The binder covers a surface of a DUF6841 domain-containing protein from Bacilli where a helix, rich in charged and polar side chains, lies beside strands that offer both backbone groups and nonpolar patches. The structures and binding changes described here are a model's predictions, not observations.

Target sequence: MSNDVLKKKAEDFFQTYETKFNEALNDTPDLEVIVRFYSEEFISVNPLVVKTGINNESLKDAMAEAYEYYRSIGTKHMECLDVSITVLDDKHFVAHTKWNSVYEKNGEEISIPFQSNYLLQENDTTFKIFGWITGDEQSLLKENGII

Starting antibody Fv: VH: QVQLVQSGAEVKKPGASVKVSCKASGYTFTQFNISWVRQAPGQGLEWMGVIKSDGSPEYAQKLQGRVTMTTDTSTSTAYMELRSLRSDDTAVYYCARESLRRWFVWGQGTTVTVSS VL: DIQMTQSPSSLSASVGDRVTITCRASEDISGFLSWYQQKPGKAPKLLIYAADKLRTGVPSRFSGSGSGTDFTLTISSLQPEDFATYYCQQTYDGYTFGQGTKLEIK

Structure prediction before any mutation:
Amino acid sequence: MSNDVLKKKAEDFFQTYETKFNEALNDTPDLEVIVRFYSEEFISVNPLVVKTGINNESLKDAMAEAYEYYRSIGTKHMECLDVSITVLDDKHFVAHTKWNSVYEKNGEEISIPFQSNYLLQENDTTFKIFGWITGDEQSLLKENGII
Amino acid sequence: QVQLVQSGAEVKKPGASVKVSCKASGYTFTQFNISWVRQAPGQGLEWMGVIKSDGSPEYAQKLQGRVTMTTDTSTSTAYMELRSLRSDDTAVYYCARESLRRWFVWGQGTTVTVSS
Amino acid sequence: DIQMTQSPSSLSASVGDRVTITCRASEDISGFLSWYQQKPGKAPKLLIYAADKLRTGVPSRFSGSGSGTDFTLTISSLQPEDFATYYCQQTYDGYTFGQGTKLEIK
């Protein structure tokens, strides 16, 4: 698969990811569909922690809590702005994603850009996220007055 | 609250140039690409090119050599300049903000009329 | 250069009708197709992206389908505010719009 074709497939994947995130913010989350983005085992990384996880009921519970939290701080919408890739081998790549999150705070709409790196494995016609590396979200939200 | 506000209507003679501005507000200007599109009277939409968030432009092949797209990050403004104007350049010119090949936000349009 | 051909060029319909607009690409664009609505004197408004994904806030009577070269926009029950011109746009390699389909009240 050429890098141009892989990049386009990754863009489609993150557009679908975005759609499911926004549905979960505003409606009842379809957790069965959402967990299919992830591999059976995965690594969640930010500057403060490296944590392993397993794709089971615990992941669904954590996601439900995360959507509740995001709603509680005024999150209205998340939009994927860009996807670039670093190919690792025939089955694995890093997706470098840029996002814009929109919050409502005190009657005002606030947009906050951020980046996340996703580790992806390709199976036939699908991708599975087996890890992600994010920034310090709590500091970012505090710096922008959201929390 | 995200807005793209374009400069006012222009009347030009053939051979002149026009520079249309697109001022952004309500978001981090340097994180998004801006595409330019035009629409001749009674006709469809034609993509002209894009000025990317990193400041690099890409132009539609038909307009290569006649168009320049730039940004001024200090004023959150994108510019499109079209040179060597012809009567068939008469159109409404739009800017639009891109995210992942999707154009969710558009400017109001700028009418450019090229006549002798 | 990827060319986009819409059918029909114009269409007359009544409120409550189901309408279908088609768009054909000159080459395989996978699912990289958007649909726009434009009313006179206004900028176009994105309705659907990635062939079948509905923009948040667009009524569910709008739907898109297709992949490869053949794409369809469907309005399941036409409303008075839906009378407009509709454009498809390929987003696979640069951007190219179809010539438009004017939807008029019968």
């Amino acid at each position: 698969m050429s890098n141009d074709v892989l990049k386009k497939k990754a863009e489609d994947f993150f557009q679908t990811y975005e759609t499911k995130f926004n549905e979960a913010l505003n409606d009842t989350p379809d957790l069965e569909v959402i967990v299919r983005f992830y591999s059976e085992e995965f690594i969640s990384v930010n500057p403060l922690v490296v944590k392993t996880g397993i794709n089971n009921e615990s992941l669904k519970d954590a996601m439900a809590e995360a959507y509740e939290y995001y709603r509680s701080i005024g999150t209205k919408h998340m939009e994927c702005l860009d996807v670039s890739i670093t190919v690792l081998d025939d089955k694995h790549f890093v997706a470098h994603t840029k996002w814009n999150s929109v919050y409502e705070k005190n009657g005002e709409e606030i947009s906050i850009p951020f980046q996340s790196n996703y580790l992806l494995q390709e199976n036939d016609t699908t991708f599975k996220i087996f890890g992600w590396i994010t920034g310090d979200e709590q500091s970012l939200l505090k710096e922008n007055g959201i929390i | 609250q995200v807005q793209l506000v374009q400069s006012g209507a222009e009347v030009k003679k053939p051979g002149a140039s026009v520079k249309v501005s697109c001022k952004a507000s309500g978001y981090t200007f340097t994180q998004f690409n801006i595409s330019w599109v035009r629409q001749a009277p009674g006709q469809g939409l034609e993509w002209m090119g894009v000025i990317k968030s990193d400041g690099s432009p890409e132009y539609a092949q038909k307009l290569q050599g006649r168009v320049t797209m730039t940004t001024d990050t200090s004023t959150s403004t994108a510019y499109m300049e079209l040179r060597s104007l012809r009567s068939d350049d008469t159109a409404v010119y739009y800017c639009a903000r891109e995210s992942l090949r999707r154009w969710f936000v558009w400017g109001q349009g700028t009418t450019v009329t090229v006549s002798s | 250069d990827i060319q986009m051909t819409q059918s029909p060029s114009s269409l007359s319909a009544s409120v409550g009708d189901r309408v279908t607009i088609t768009c054909r690409a000159s080459e395989d664009i996978s699912g990289f197709l958007s649909w726009y609505q434009q009313k006179p004197g206004k900028a176009p408004k994105l309705l659907i992206y990635a062939a079948d994904k509905l923009r948040t806030g667009v009524p569910s009577r709008f739907s898109g389908s297709g992949s490869g070269t053949d794409f369809t926009l469907t309005i399941s029950s036409l409303q008075p505010e839906d009378f407009a011109t509709y454009y498809c746009q390929q987003t696979y390699d640069g951007y190219t719009f179809g010539q438009g389909t004017k939807l008029e009240i019968k």

Numbering runs sequentially along each chain. Binder residues are labelled heavy or light, and all others belong to the target. Each variant is compared with the parent sequence, the best design up to that point.

At the outset, heavy CDR3 bridges helix and strand. Heavy L100 packs between them and forms a backbone hydrogen bond with L81, while heavy R97, R101 and R102 pair with E79, E11 and E18. Heavy CDR1 lies over the strands, and the light chain meets the helix.

Variant heavy R102I + light Y92W has far lower predicted affinity than the parent sequence. Heavy R102 forms a salt bridge with E18 and a hydrogen bond to the C80 backbone; isoleucine can make neither and only grazes the helix. Light W92 keeps the tyrosine's contacts with K8 and adds V5, but the pose shifts and heavy CDR1 leaves P113. Losing the arginine's polar contacts is the likelier cause.

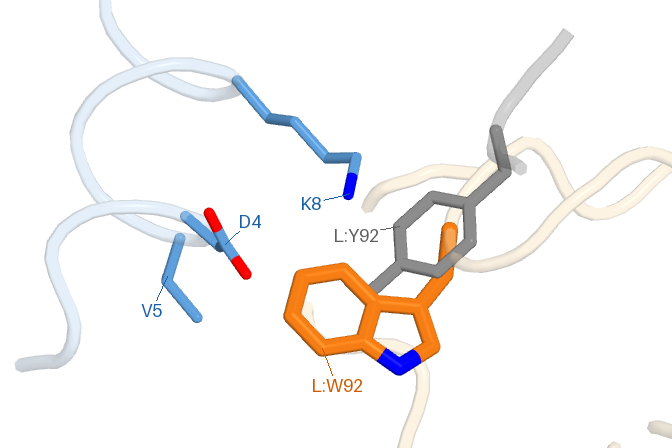
Light Y92W near target D4, V5 and K8, with the old side chain gray, the new one orange and target residues blue. Dashes in these pictures mark polar contacts in a single prediction; the description keeps to bonds found in a majority of the models.

Our calculations indicate that heavy L100R + light F32W strongly disfavors complex formation. Heavy L100 nestles among E11, Q15 and C80 to V83, and light F32 rests against K8. The variant cannot be placed reliably, so its contacts are unknown. A long, charged arginine may fit the leucine's site poorly, and tryptophan may crowd the helix.

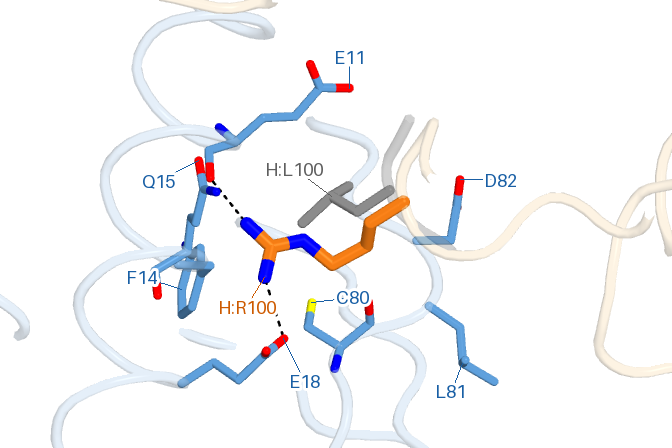
Heavy L100R with target E11, Q15, L81 and neighboring residues.

In the simulation, heavy S99M + light F32Q appears to compromise binding severely. Heavy S99 hydrogen-bonds to E79 and lies against L81. Methionine replaces its hydroxyl with a longer, flexible chain, while glutamine removes the light-chain ring beside K8. No dependable pose emerges to tell the two effects apart.

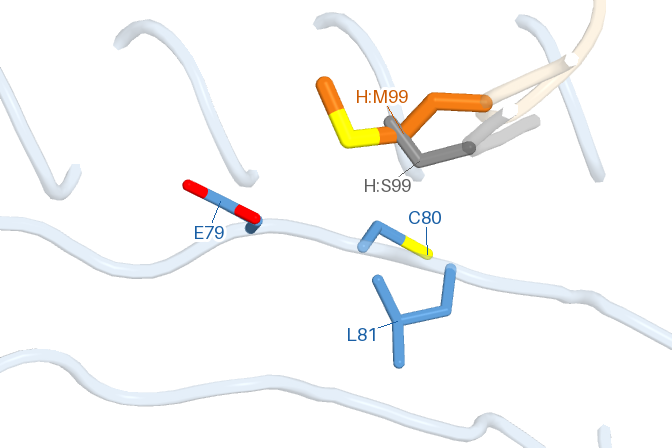
Heavy S99M beside target E79, C80 and L81.

Carrying heavy L100E + heavy R102Y, the binder is predicted to bind much worse than the parent sequence. Its position on the target is again unresolved. Glutamate would bring negative charge near E11 and D82, and tyrosine cannot replace the salt bridge to E18, so both plausibly clash with the acidic character of this region.

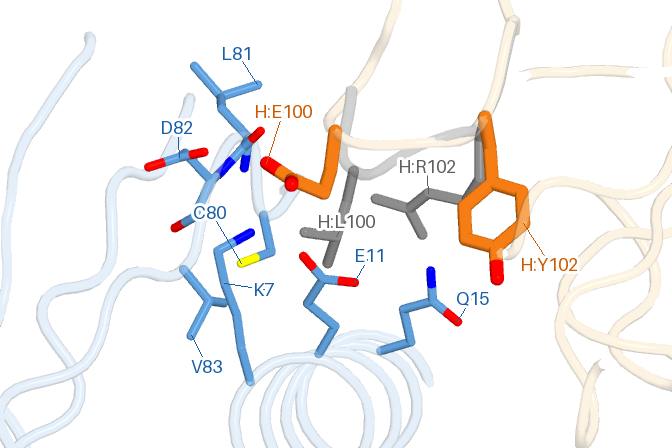
Heavy L100E + heavy R102Y laid onto the parent's pose, near target E11, Q15 and C80 to V83.

For heavy F32L + heavy S99L, computed affinity is about level with the parent sequence, which is retained. Heavy L32 loses the ring's packing on L81 and N100. Heavy L99 gives up the hydrogen bond to E79 but still packs against E79 and L81. The pose shifts, and heavy R101 gains contacts with K8, perhaps in compensation. The serine's hydrogen bond therefore seems dispensable in this setting.

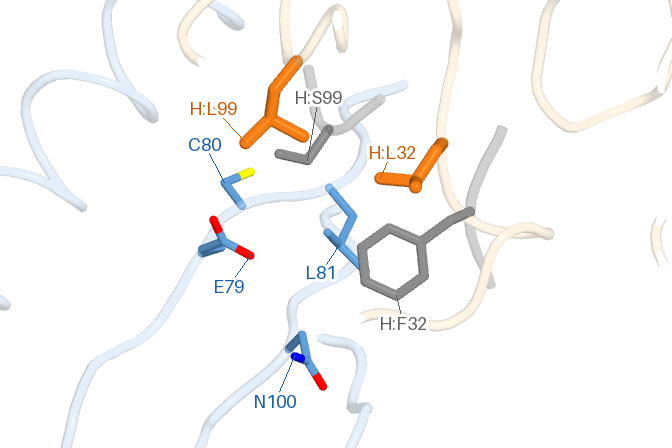
Heavy S99L + heavy F32L with target E79, C80, L81 and N100.

The model says heavy Q31I + light S30M strengthens the interface. Heavy Q31 reaches only P113, whereas isoleucine spans L81, N100 and P113, although heavy T28 loosens its contact with the proline. Light S30 has no lasting contact, but methionine reaches K9. Branched hydrocarbon suits leucine and proline, and methionine can lie along a lysine's nonpolar stem, so either may contribute. Both enter the parent sequence.

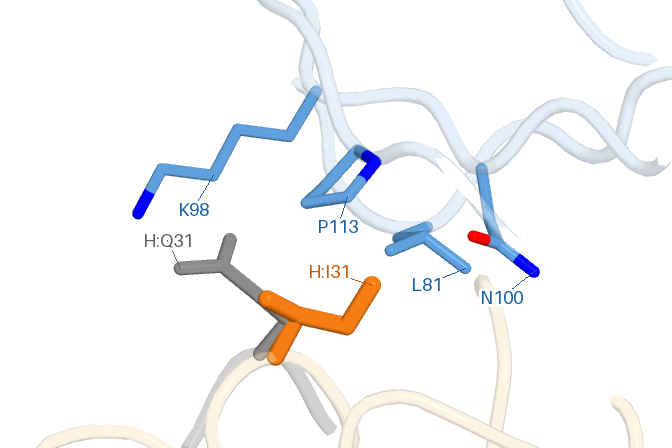
Heavy Q31I among target L81, K98, N100 and P113.

Variant heavy F104P + light Y92R falls far below the new parent sequence in predicted affinity. Proline loses most of the phenylalanine's contact with E79 and may distort the base of heavy CDR3. Light R92 keeps the backbone hydrogen bond to K8 but puts a positive charge beside that lysine. Lost packing and repulsion could both matter.

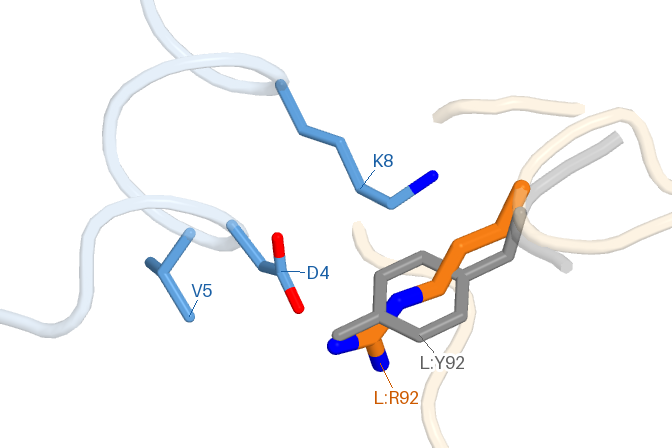
Light Y92R near target D4, V5 and K8.

By our calculations, heavy L100P + light A50F greatly hinders complex formation. No reliable pose is found. Proline lacks an amide hydrogen and restricts the backbone, which could upset the pairing of heavy L100 with L81. Light A50 only brushes Q15, and there may be no room there for a ring.

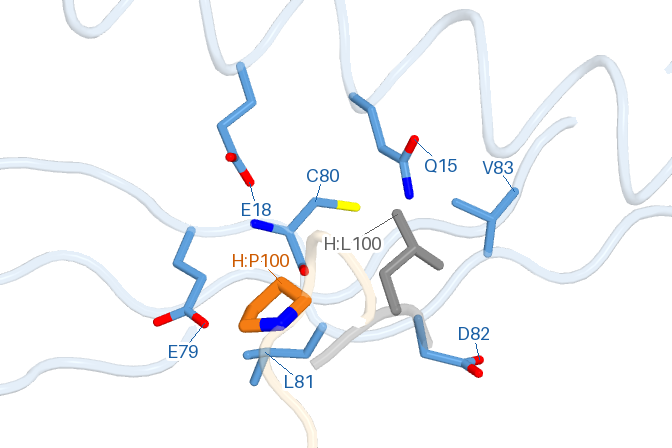
Heavy L100P laid onto the parent's pose, near target Q15, E18 and E79 to V83.

In the modelling, heavy T28I + heavy W103M appears roughly neutral for binding. Isoleucine turns the threonine's glancing contact with S111 and P113 into real packing. Heavy position 103 makes no steady target contact with either side chain, yet heavy L100 loses its backbone bond to L81. A gain at the edge may be offset by a disturbed CDR3. Neither substitution is kept from this variant.

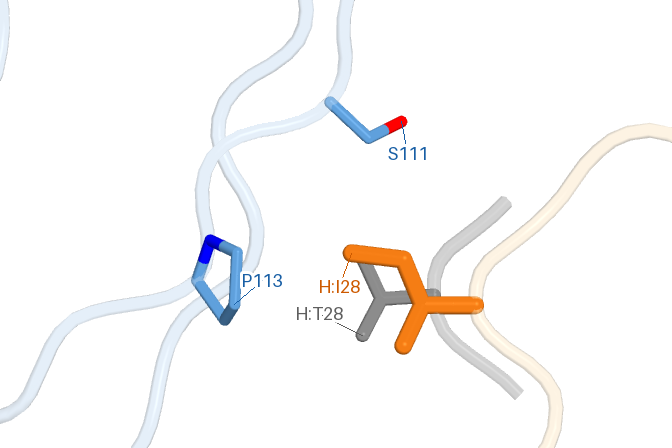
Heavy T28I beside target S111 and P113.

With heavy T28I + light K53V, the binder is expected to bind better than the parent sequence. Heavy I28 again packs on S111 and P113. Light V53 gives up the lysine's contact with T16 and merely skims Q15 and T19, and the heavy R97 salt bridge to E79 is among the contacts lost elsewhere. The added nonpolar packing is the visible gain, but T28I has just proved neutral with another partner, so it cannot take sole credit. Both substitutions are carried forward.

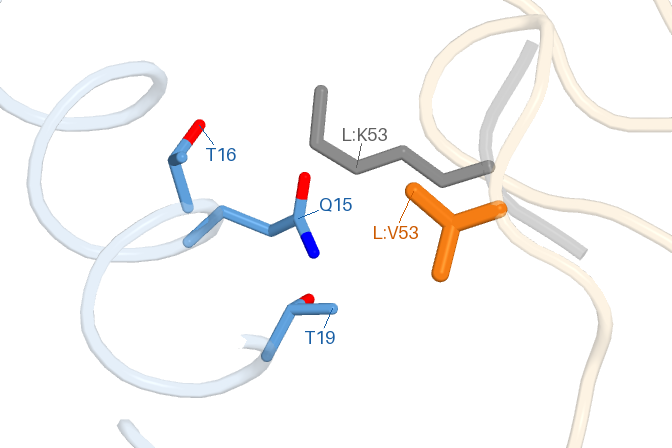
Light K53V near target Q15, T16 and T19.

For heavy N33A + light F32H, computed affinity drops sharply. In the current parent, light F32 packs on both K8 and E11; the smaller, more polar histidine keeps only K8. Heavy position 33 has no stable target contact before or after, though heavy S99 loses its packing on L81 and heavy F104 on E79. Thinner coverage of the helix or an indirect change in the loops could be responsible.

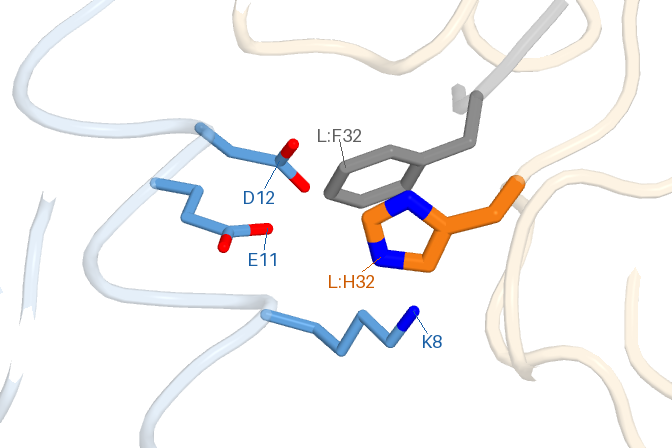
Light F32H with target K8, E11 and D12.

According to the model, heavy F32Y + heavy R101L greatly weakens the interface. Tyrosine adds a hydroxyl to the ring that rests on L81. Leucine removes the salt bridge from heavy R101 to E11, along with the arginine's potential repulsion from K7 and K8. The pose is too uncertain to show which change dominates.

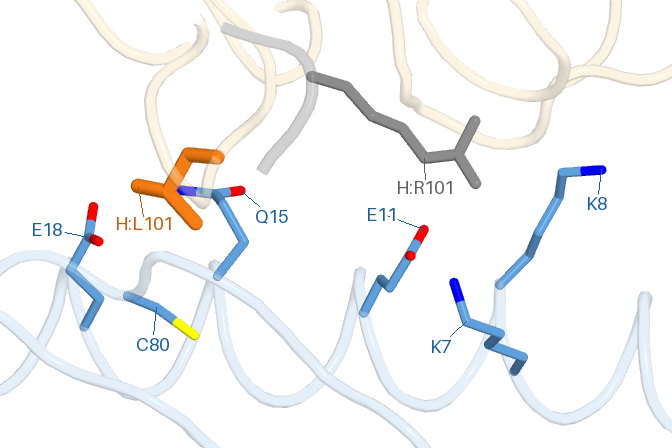
Heavy R101L laid onto the parent's pose, near target K7, K8, E11 and Q15.

Variant heavy I34Y + heavy R101L shows a large loss of predicted affinity. Heavy L101 packs on E11 and Q15 but cannot pair with the glutamate's charge. The pose shifts, and heavy S99 disengages from E79 and L81. Heavy position 34 stays off the target, so any effect of the tyrosine probably passes through the antibody's own structure.

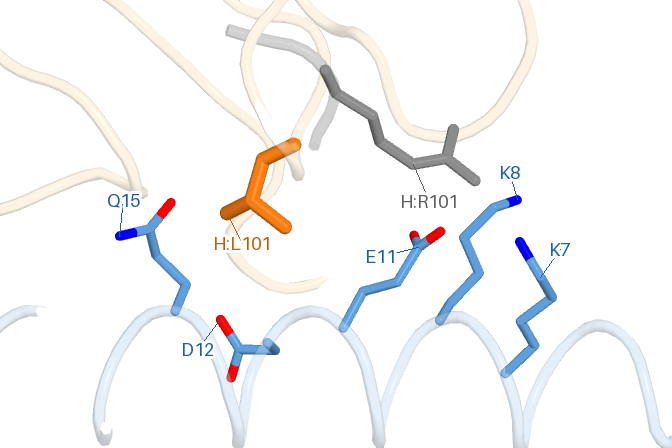
Heavy R101L with target K7, K8, E11, D12 and Q15.

The calculations indicate that heavy I34Y + light F32H is highly unfavorable for complex formation. Heavy Y34 again makes no steady contact. Light H32 keeps K8 and gains a hydrogen bond to D12, but loses the packing on E11. An exposed hydrogen bond competes with water and may be a poor trade, although the tyrosine could also be at fault.

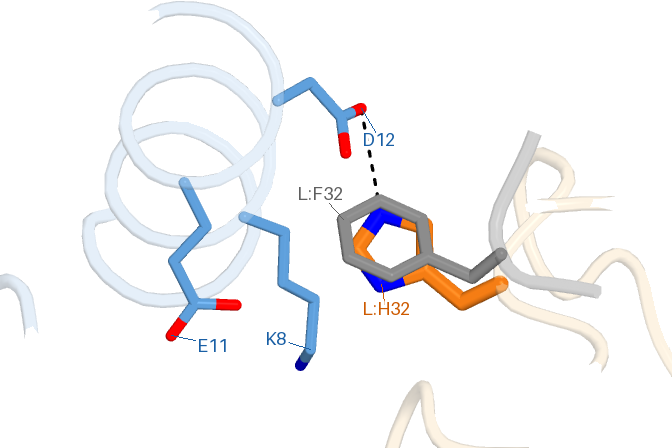
Light F32H beside target K8, E11 and D12.

In the simulation, light F32H + light T91M appears to impair binding badly. Light position 91 has no lasting target contact as threonine or methionine. Histidine once more holds K8 without E11, and heavy S99 and F104 lose packing on the strand. The same outcome with three different partners suggests that this position needs phenylalanine's broader nonpolar face.

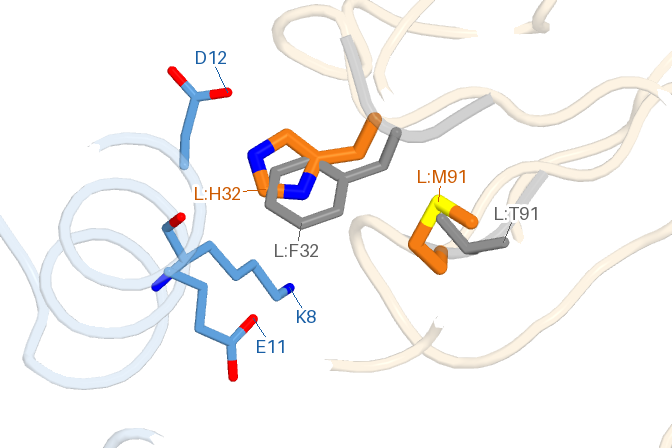
Light F32H + light T91M near target K8, E11 and D12.

Carrying heavy E98K + heavy R101L, the binder is predicted to bind far worse than the parent sequence. Heavy position 98 stays clear of the target, but its charge is reversed within CDR3. Heavy L101 now touches only Q15. Heavy L100 switches its backbone bond from L81 to C80, and heavy R102 loses its own bond to C80. All three R101L variants fare poorly, suggesting that the E11 salt bridge outweighs the nearby lysines.

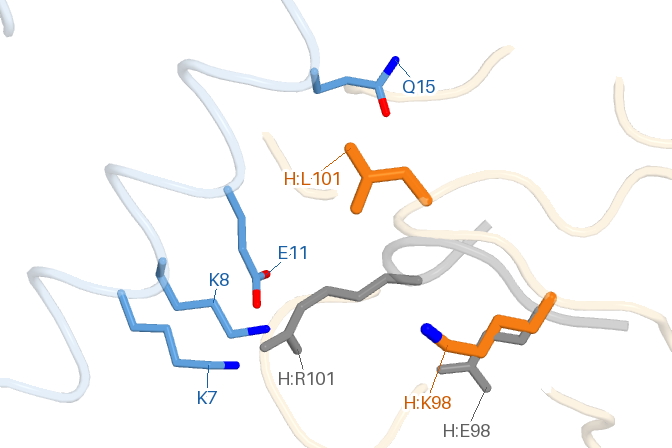
Heavy R101L + heavy E98K near target K7, K8, E11 and Q15.

The model says heavy I31T + light Y92H weakens the interface considerably. Threonine keeps P113 but surrenders the isoleucine's contacts with L81 and N100, and heavy I28 loses S111. Light H92 preserves the tyrosine's contacts with K8, so they reveal no cost there. Reduced nonpolar coverage of the strands is the more apparent explanation.

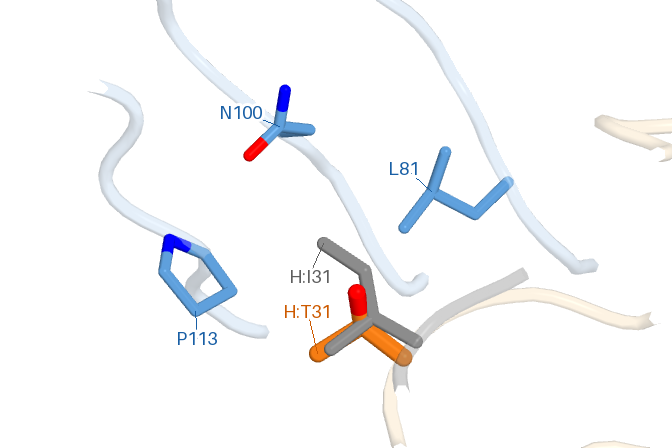
Heavy I31T with target L81, N100 and P113.

The best design overall is heavy T28I + heavy Q31I + light S30M + light K53V. It has a confidently modelled interface and is predicted to bind better than the starting antibody.

Final sequence: VH: QVQLVQSGAEVKKPGASVKVSCKASGYIFTIFNISWVRQAPGQGLEWMGVIKSDGSPEYAQKLQGRVTMTTDTSTSTAYMELRSLRSDDTAVYYCARESLRRWFVWGQGTTVTVSS VL: DIQMTQSPSSLSASVGDRVTITCRASEDIMGFLSWYQQKPGKAPKLLIYAADVLRTGVPSRFSGSGSGTDFTLTISSLQPEDFATYYCQQTYDGYTFGQGTKLEIK

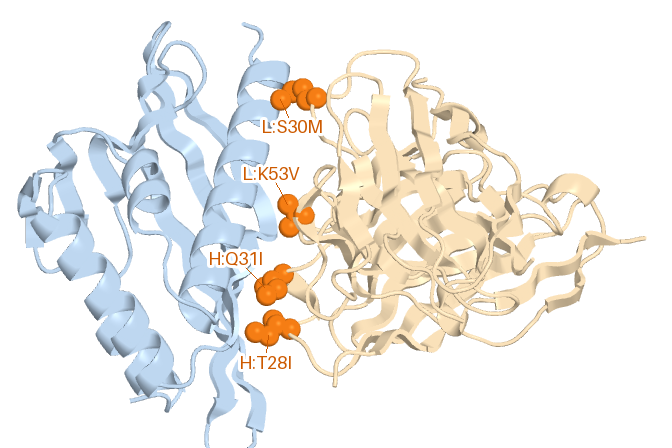
The final complex, with the target pale blue, the binder pale orange and side chains that differ from the start as orange spheres.

The predictions favor a binder that preserves the heavy CDR3 core: leucine at heavy 100, with its backbone paired to L81, and arginines at heavy 101 and 102 facing E11 and E18. Heavy 99 accommodates serine or, in one pairing, leucine. Around that core, they favor branched nonpolar side chains at heavy 28 and 31 over the patch around P113, phenylalanine at light 32 against K8 and E11, and tyrosine at light 92. Methionine at light 30 and valine at light 53 accompany the predicted gains.

They argue against charge or proline at heavy 100, proline at heavy 104, loss of either central arginine, replacement of light F32 and a smaller polar residue at heavy 31. Because every variant changes two positions, these preferences remain inferences, best supported where a substitution gives the same result with different partners.